# Reshaping a minibinder against nicotinamide-nucleotide amidase

On the surface of nicotinamide-nucleotide amidase from Microbacteriaceae, a short beta strand runs between helices and loops. Small and greasy side chains line this patch, with charged ones nearby. This is the surface our 72-residue minibinder covers.

Target sequence: MDVVEALAERAQERGARLAVAESLTCGLLASTIGKGASAQEWFAGGVICYALDVKERLLGLEPGTDPCSPQCAEQLARGVRRLIVADIAVSVTGVGGPDPSDGHPPGTVYVGWADDTGTGHRALALDTDDPGEVLEASVEAALDVFLDRLG

Starting binder: SDSFEELIDAIQEFPKSYRRNDGKFDEDLLAKLEEKAEDFNEEYKDKYFVQLELNKDKDGKFPIIIFRPANN

This is the structural model for those sequences.
């Protein structure tokens, strides 16, 4: 069973609504989730945004927060959970490469999550500067985080 | 409040009505969301473009809200 099939099955079993906030993955996470069976019944949608001031105003990111940090990832997940009115939300931020950004090497990725218990994150330090590889690994990690929070 | 705040308010009203309406689109709230997206795009035309993608099927369940840089 692939990860998206597992996600669809478990979200439906839990009656959970899922949302995403994407910066690094630029809609790839949402499009991957949207292929899941009956996604319209459990996928609540999401937000794709790059600009720091949009993250601050739309998703409530605290001004001055490093956009490539676990704190940012957790805040974006919390923000989109509130905005979309979801049960569980996941965010993806980081540096896809090939160049560093904001003082962080390529492959620095944080996956944030938010649910009724609070927030948290998973840190990835991918040993690659290939943007395609970073994006693929980031999507896989985000799906794994959703499955972990669904239980 | 500016068009950014009005867009946020419209986004948050859509899921509340959706849950109360047993998952069906509220066409008046959808039209309001589209109107506020147009207002945002006019005010922020030098910086941003918001795009609404609605995954419409028979149940009409969710928007994907895309904020990207303004294009020509």
């Amino acid at each position: 069973m692939d990860v998206v099939e597992a996600l669809a099955e478990r979200a439906q079993e839990r009656g959970a609504r899922l949302a995403v906030a994407e910066s690094l993955t630029c809609g790839l996470l949402a499009s991957t989730i949207g292929k899941g069976a009956s996604a319209q019944e459990w996928f609540a949608g999401g937000v794709i945004c790059y600009a720091l001031d949009v993250k601050e105003r739309l998703l409530g990111l605290e001004p001055g927060t490093d956009p490539c940090s676990p704190q940012c990832a957790e805040q974006l997940a919390r923000g989109v959970r509130r905005l979309i009115v979801a049960d569980i939300a996941v965010s993806v931020t980081g540096v896809g490469g090939p160049d560093p950004s904001d003082g962080h090497p390529p492959g620095t990725v944080y996956v944030g999550w938010a649910d009724d218990t609070g927030t948290g994150h998973r840190a990835l330090a991918l040993d690659t500067d290939d943007p395609g590889e970073v994006l693929e690994a980031s999507v896989e990690a985000a799906l794994d985080v959703f499955l972990d929070r669904l239980g | 409040s500016d068009s950014f705040e009005e867009l946020i308010d419209a986004i948050q009203e859509f899921p509340k009505s959706y849950r109360r309406n047993d998952g069906k689109f509220d066409e008046d709230l959808l039209a309001k969301l589209e109107e506020k997206a147009e207002d945002f795009n006019e005010e922020y035309k030098d910086k941003y473009f918001v795009q609404l993608e609605l995954n419409k099927d028979k149940d009409g369940k969710f928007p994907i809200i895309i904020f990207r840089p303004a294009n020509n």

Nothing here is measured in a lab: structures and binding effects alike are computed predictions. A script picks the substitutions, and each mutant is compared with the parent, the best design so far. Residues belong to the binder unless marked as the target's.

## Y18S and D57H

True or false: Y18S with D57H makes this a weaker binder.

Prediction: False, it becomes stronger.

The starting design has no reliable placement on the target. In the mutant, Ser18 in helix 1 hydrogen-bonds to target Arg17, and His57 in strand 1 rests against target Gly34. A small hydroxyl may suit the arginine, and a flat ring the bare glycine, but neither earns sole credit. This mutant becomes the parent.

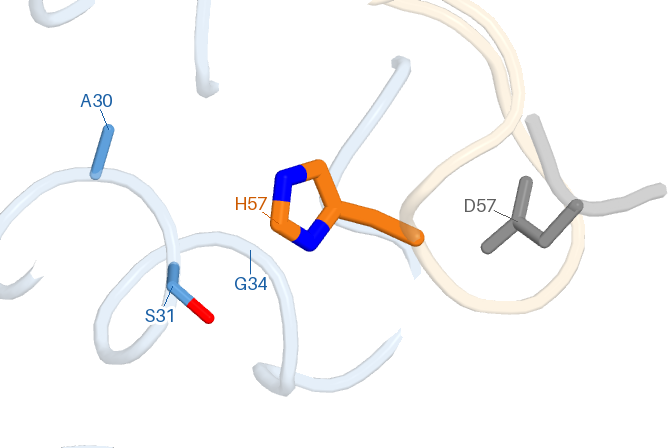
D57H near target Ala30, Ser31 and Gly34, with the old binder overlaid on the new pose (old side chain gray, new orange, target blue). The close-ups each come from a single predicted structure, whose polar contacts are dashed; only those that persist from model to model count as bonds in the text.

## R19E and F67A

Is the binder improved by R19E and F67A?

Prediction: It appears not; binding worsens sharply.

Arg19 in helix 1 forms a salt bridge with target Asp87, while Phe67 in strand 2 covers target Val54 and Leu58. Reversing the charge and removing the ring plausibly undoes both anchors, and the mutant has no dependable pose.

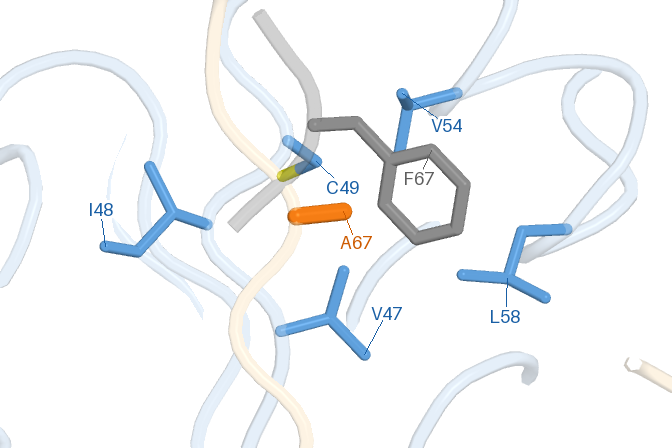
F67A beside target Val47, Ile48, Cys49, Val54 and Leu58.

## F4D and K47E

How would you describe the impact of F4D and K47E on binding?

Prediction: Strongly negative, most likely.

Phe4 in helix 1 lies against target Arg57 and Leu58, and loop residue Lys47 pairs with target Asp53. The mutant cannot be placed reliably, perhaps because one new acid would face a leucine and the other a like charge.

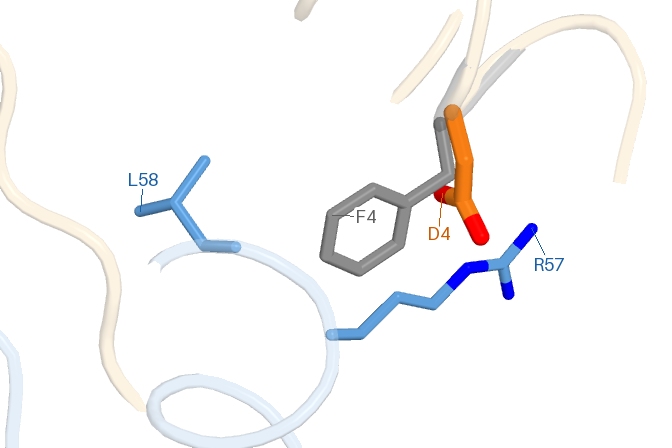
F4D overlaid on the parent's pose, with target Arg57 and Leu58.

## P15Q and G60D

Could P15Q and G60D cost the binder some of its grip?

Prediction: No, the grip tightens greatly.

Gln15 keeps proline's contacts with target Ile84 and Val85 and adds hydrogen bonds to the target's Arg17 and Ala44 backbone. Removing proline may also steady helix 1. In strand 2, Gly60 only grazes target Gln40, whereas Asp60 settles against target Ser38, Ala39 and Gln40, hydrogen-bonding to the last one's backbone. Either substitution could drive the gain, and both carry forward in the new parent.

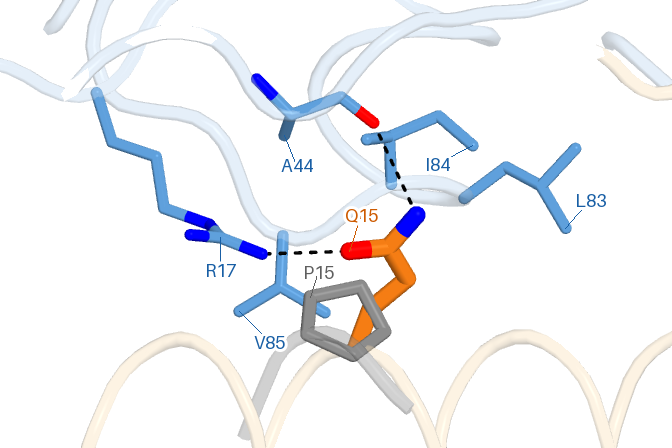
P15Q among target Arg17, Ala44, Leu83, Ile84 and Val85.

## Q12Y and K16Q

Do Q12Y and K16Q strengthen binding?

Prediction: No, binding stays about the same.

In helix 1, Gln12 touches target Leu83 and hydrogen-bonds to the backbone of target Arg82. Tyr12 leans on target Val85 instead, which Gln16 largely releases. Gains and losses may cancel, and the parent stays.

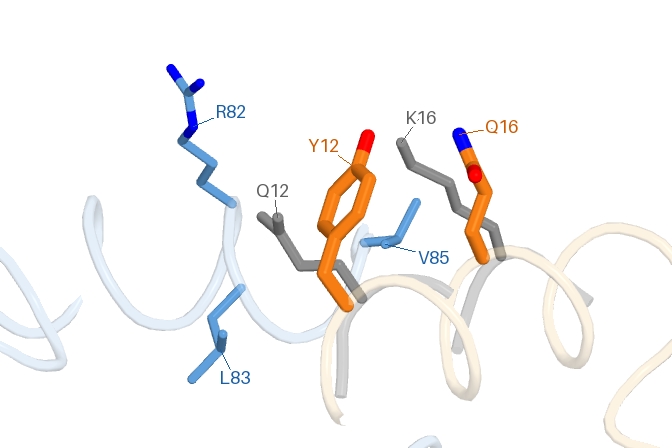
Q12Y and K16Q beside target Arg82, Leu83 and Val85.

## G23I and K61T

True or false: G23I with K61T weakens binding.

Prediction: True, it becomes much weaker.

Loop residue Gly23 and strand 2's Lys61 both hydrogen-bond to target Gln40 through their backbones, and both bonds disappear. The new side chains branch close to the backbone and may disfavor the shape those bonds require.

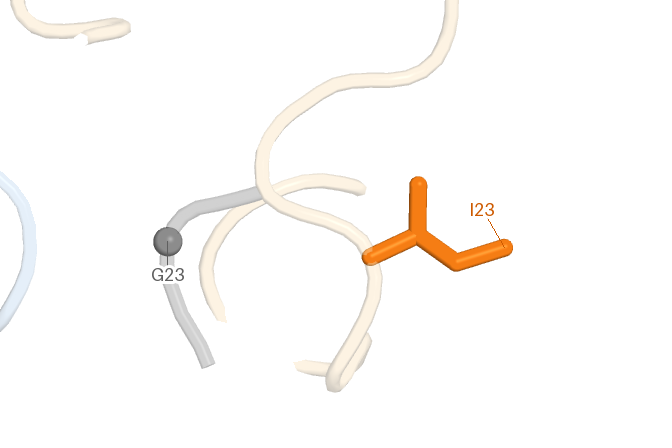
G23I, with the old binder overlaid on the new pose and no target residue near enough to draw.

## Y48K and D60T

Is the binder improved by Y48K and D60T?

Prediction: It appears not; binding worsens.

Tyr48 in strand 1 hydrogen-bonds to target Asp53 and touches target Val54. Lys48 hardly reaches that aspartate despite its opposite charge. Thr60 keeps only a glancing contact with target Gln40, and the pose shifts. Either loss could contribute.

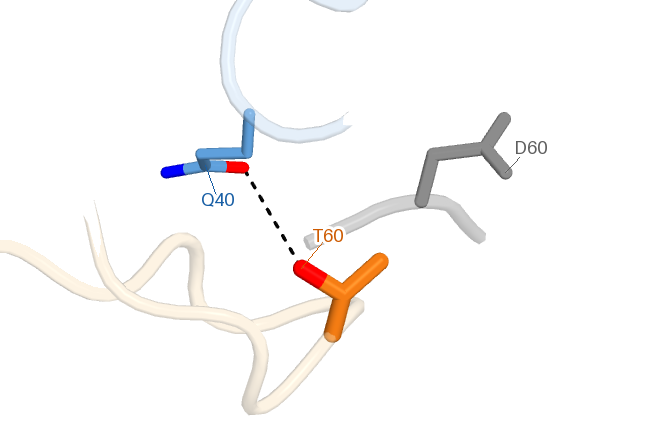
D60T near target Gln40, with the old binder overlaid on the new pose.

## K61R and I64V

What impact do K61R and I64V have on binding?

Prediction: Negligible, most likely.

Both are conservative substitutions in strand 2. Arg61 preserves the backbone hydrogen bond to target Gln40. The shorter Val64 gives up target Ala30 and Gly45 but still meets target Ile48, which seems sufficient.

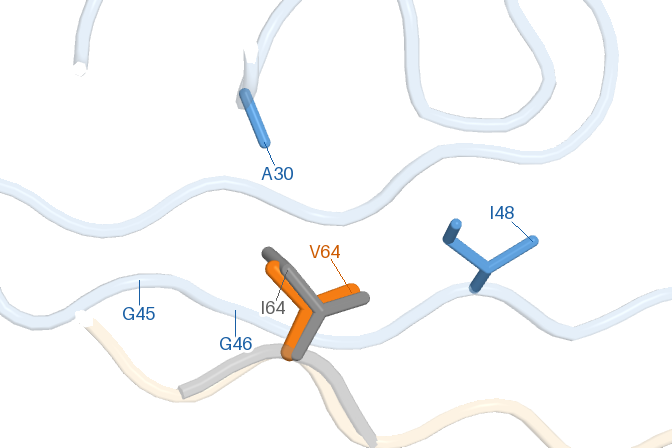
I64V with target Ala30, Gly45, Gly46 and Ile48.

## Y48V and H57Y

Could Y48V and H57Y loosen the binder's grip?

Prediction: No, the grip stays as before.

Val48 still touches target Val54, and Tyr57 lies against target Lys35 as histidine does in the parent. The links from Tyr48 and Lys47 to target Asp53 vanish without evident cost. That points toward D60T in the Y48K/D60T mutant, although lysine at 48 could carry its own penalty.

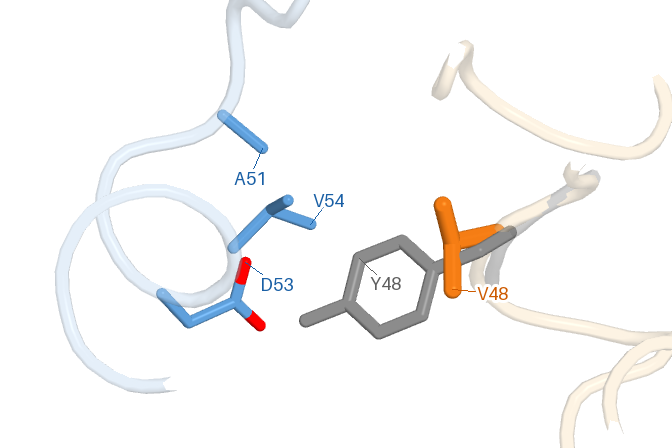
Y48V beside target Ala51, Asp53 and Val54.

## G23Y and F62I

Do G23Y and F62I strengthen binding?

Prediction: No, binding gets weaker.

Tyr23 keeps the backbone bond to target Gln40 and adds contacts with target Arg17 and Glu41. In strand 2, however, Ile62 leaves target Ala30, Gly34 and Gly45 for target Ala39, Gln40 and Ala44, while Asp60 loses part of its footing. Phenylalanine's flat ring may fit the glycine-lined surface better.

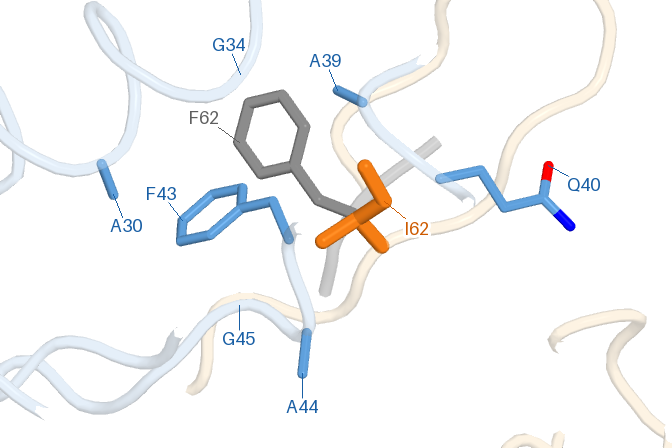
F62I among target Ala30, Gly34, Ala39, Gln40, Phe43, Ala44 and Gly45.

## F4A and F67I

True or false: F4A with F67I makes a weaker binder.

Prediction: True, and by a wide margin.

Both phenylalanines contact target Val54 and Leu58. Ala4 scarcely reaches that helix, and Ile67 loses target Cys49 and Val54. The pose shifts, and an added backbone bond to target Gly46 apparently cannot compensate for the missing rings.

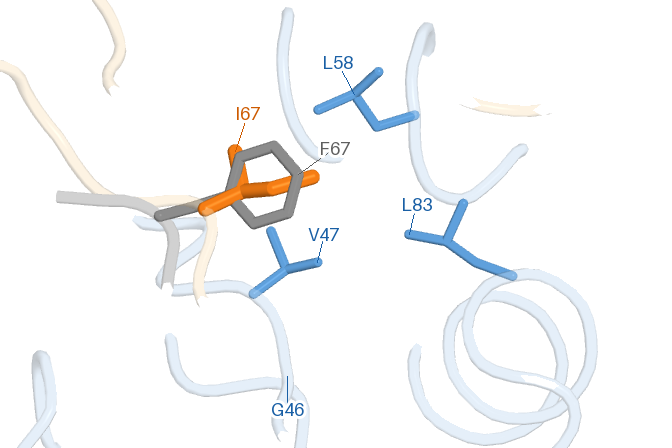
F67I near target Gly46, Val47, Leu58 and Leu83, with the old binder overlaid on the new pose.

## Y44E and P63L

Is the binder improved by Y44E and P63L?

Prediction: It appears not; little changes.

Replacing Tyr44 in helix 2 removes a hydrogen bond to target Arg57. In strand 2, Leu63 loses proline's contact with target Ala44 but preserves backbone pairing with target Gly46. Neither original side chain looks essential.

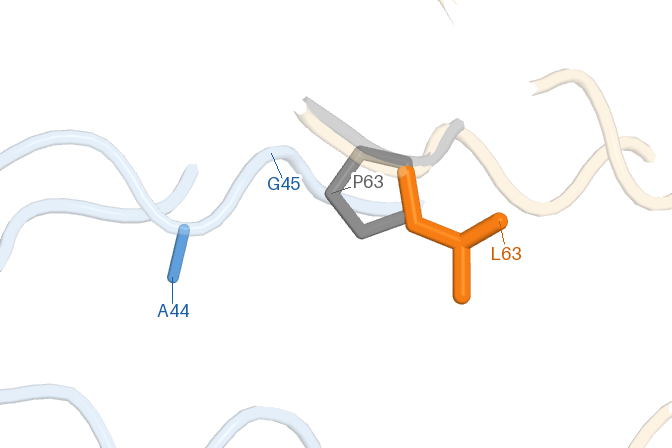
P63L beside target Ala44 and Gly45.

## Q15S and H57Y

How would you describe the effect of Q15S and H57Y on binding?

Prediction: Negligible, most likely.

Tyr57 again keeps contact with target Lys35. Ser15 stays against target Ile84 and Val85 but lacks glutamine's hydrogen bonds. Those bonds therefore look dispensable, and the P15Q/G60D gain may owe more to removing proline or adding Asp60.

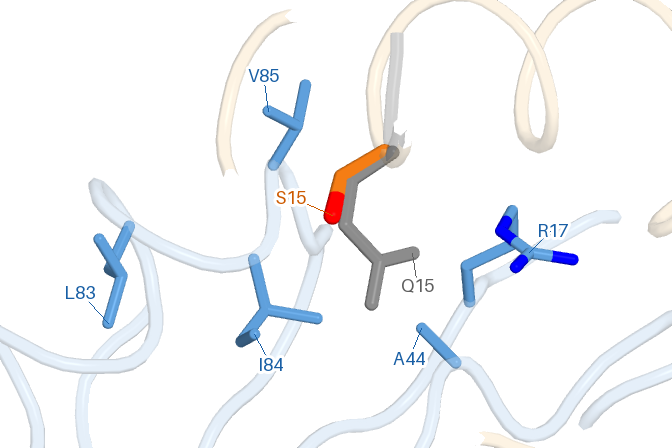
Q15S with target Arg17, Ala44, Leu83, Ile84 and Val85.

## Q15V and Y44I

Could Q15V and Y44I cost the binder some grip?

Prediction: Yes, the grip loosens greatly.

Val15 keeps the nonpolar contacts but drops glutamine's hydrogen bonds, and Ile44 releases target Arg57. Serine at 15 and glutamate at 44 shed the same bonds harmlessly, so these contacts do not explain the result. Both newcomers are beta-branched, which may strain their helices.

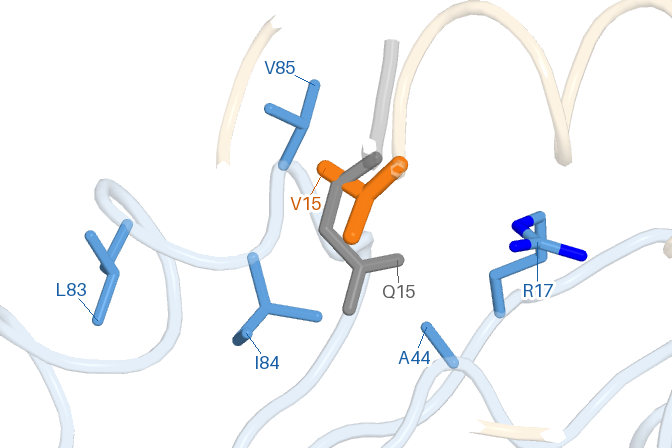
Q15V with target Arg17, Ala44, Leu83, Ile84 and Val85.

## G23E and P63N

Do G23E and P63N strengthen binding?

Prediction: No, binding gets far weaker.

Asn63 maintains backbone pairing with target Gly46, as the tolerated leucine does, while Glu23 loses the bond to target Gln40. Suspicion falls on replacing glycine, whose backbone freedom the loop may need, though no mutant changes it alone.

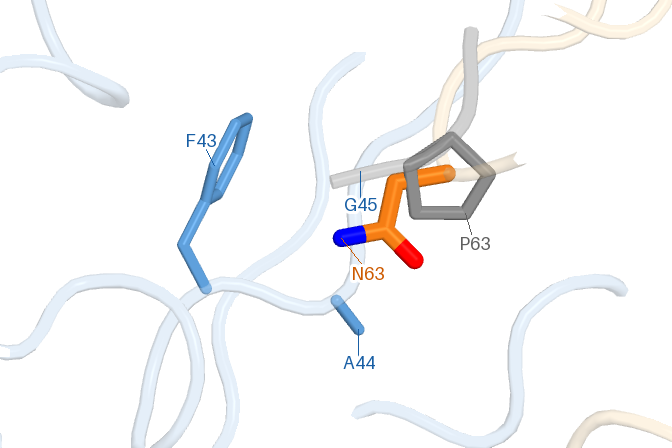
P63N beside target Phe43, Ala44 and Gly45.

## I11E and R19P

True or false: I11E with R19P weakens binding.

Prediction: True, it becomes far weaker.

Glu11 puts a charge against target Leu83, where isoleucine offers a nonpolar match. Pro19 forfeits arginine's salt bridge to target Asp87 and its hydrogen bond to the backbone of target Val85. Proline may also distort helix 1.

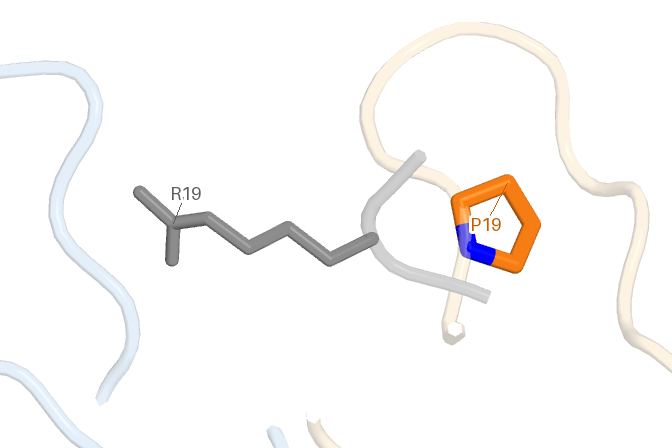
R19P, with the old binder overlaid on the new pose and no target residue within drawing range.

## F4W and Q15V

Is the binder improved by F4W and Q15V?

Prediction: It appears not; binding worsens.

Like phenylalanine, Trp4 covers target Val54, Arg57 and Leu58, though Tyr44 loses its bond to that arginine. Val15 again lacks glutamine's hydrogen bonds. Its recurrence suggests valine fits this helix poorly, but tryptophan's bulk may contribute too.

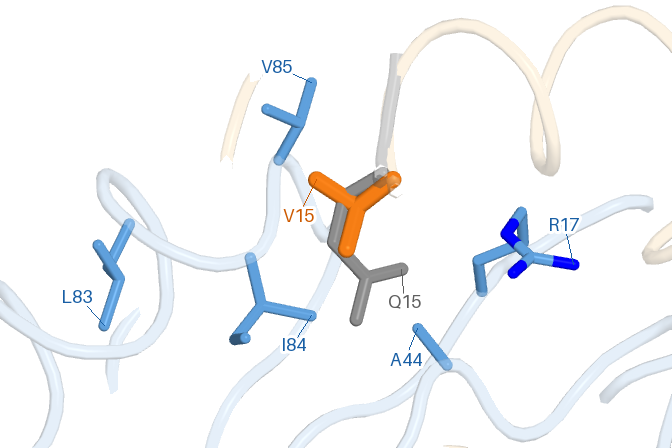
Q15V near target Arg17, Ala44, Leu83, Ile84 and Val85.

## K47F and I66R

What impact do K47F and I66R have on binding?

Prediction: Negligible, most likely.

Phe47 gives up the salt bridge to target Asp53, which again looks optional. In strand 2, Arg66 retains contact with target Ile48, plausibly through its long carbon stem, and hydrogen-bonds to the backbone of target Cys26, for no net gain.

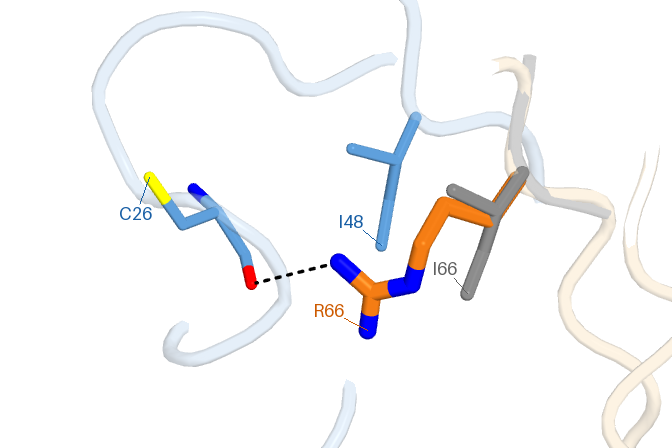
I66R beside target Cys26 and Ile48.

## F25V and F62Q

Could F25V and F62Q cost the binder some of its hold?

Prediction: Yes, the hold loosens.

Loop residue Phe25 merely brushes target Gln40, so valine sacrifices little direct contact. Gln62 hydrogen-bonds to the backbone of target Ala39 but abandons target Ala30, Gly34 and Gly45. This echoes F62I and suggests the ring matters, although Phe25 might support the binder's own fold.

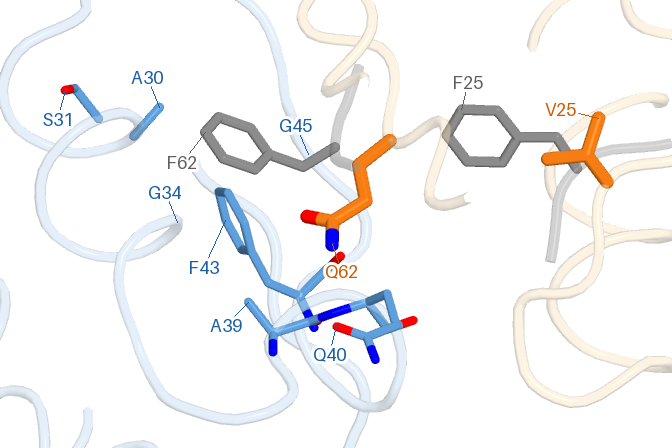
F62Q and F25V with target Ala30, Ser31, Gly34, Ala39, Gln40, Phe43 and Gly45.

## The resulting design

The best design carries Y18S, D57H, P15Q and G60D. It is predicted to bind far better than the start, with a confidently modelled interface.

Final sequence: SDSFEELIDAIQEFQKSSRRNDGKFDEDLLAKLEEKAEDFNEEYKDKYFVQLELNKHKDDKFPIIIFRPANN

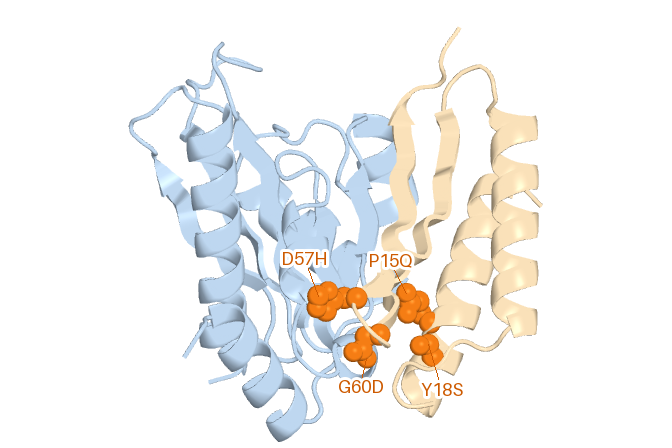
The final complex, with the target pale blue, the binder pale orange and side chains that differ from the start as orange spheres.

## What this target wants

Because substitutions come in pairs, lessons about single positions are inferences. The predictions favor a binder strand whose backbone, at positions 63, 65 and 67, pairs with target Gly46 and Ile48. Around it they favor phenylalanines: at 4 and 67 over target Val54 and Leu58, and at 62 over target Ala30, Gly34 and Gly45.

Along helix 1, they favor nonpolar Ile11 against target Leu83, glutamine or serine at 15, and Arg19 facing target Asp87. Around target Gln40, they favor flexible Gly23 and hydrogen-bonding Asp60. Positions 12, 16, 44, 47, 48, 57, 61, 63, 64 and 66 each tolerate at least one alternative.

The predictions argue against shrinking the interface phenylalanines, placing acids against the target's leucines, replacing Gly23 or Arg19, and putting proline or valine at position 15.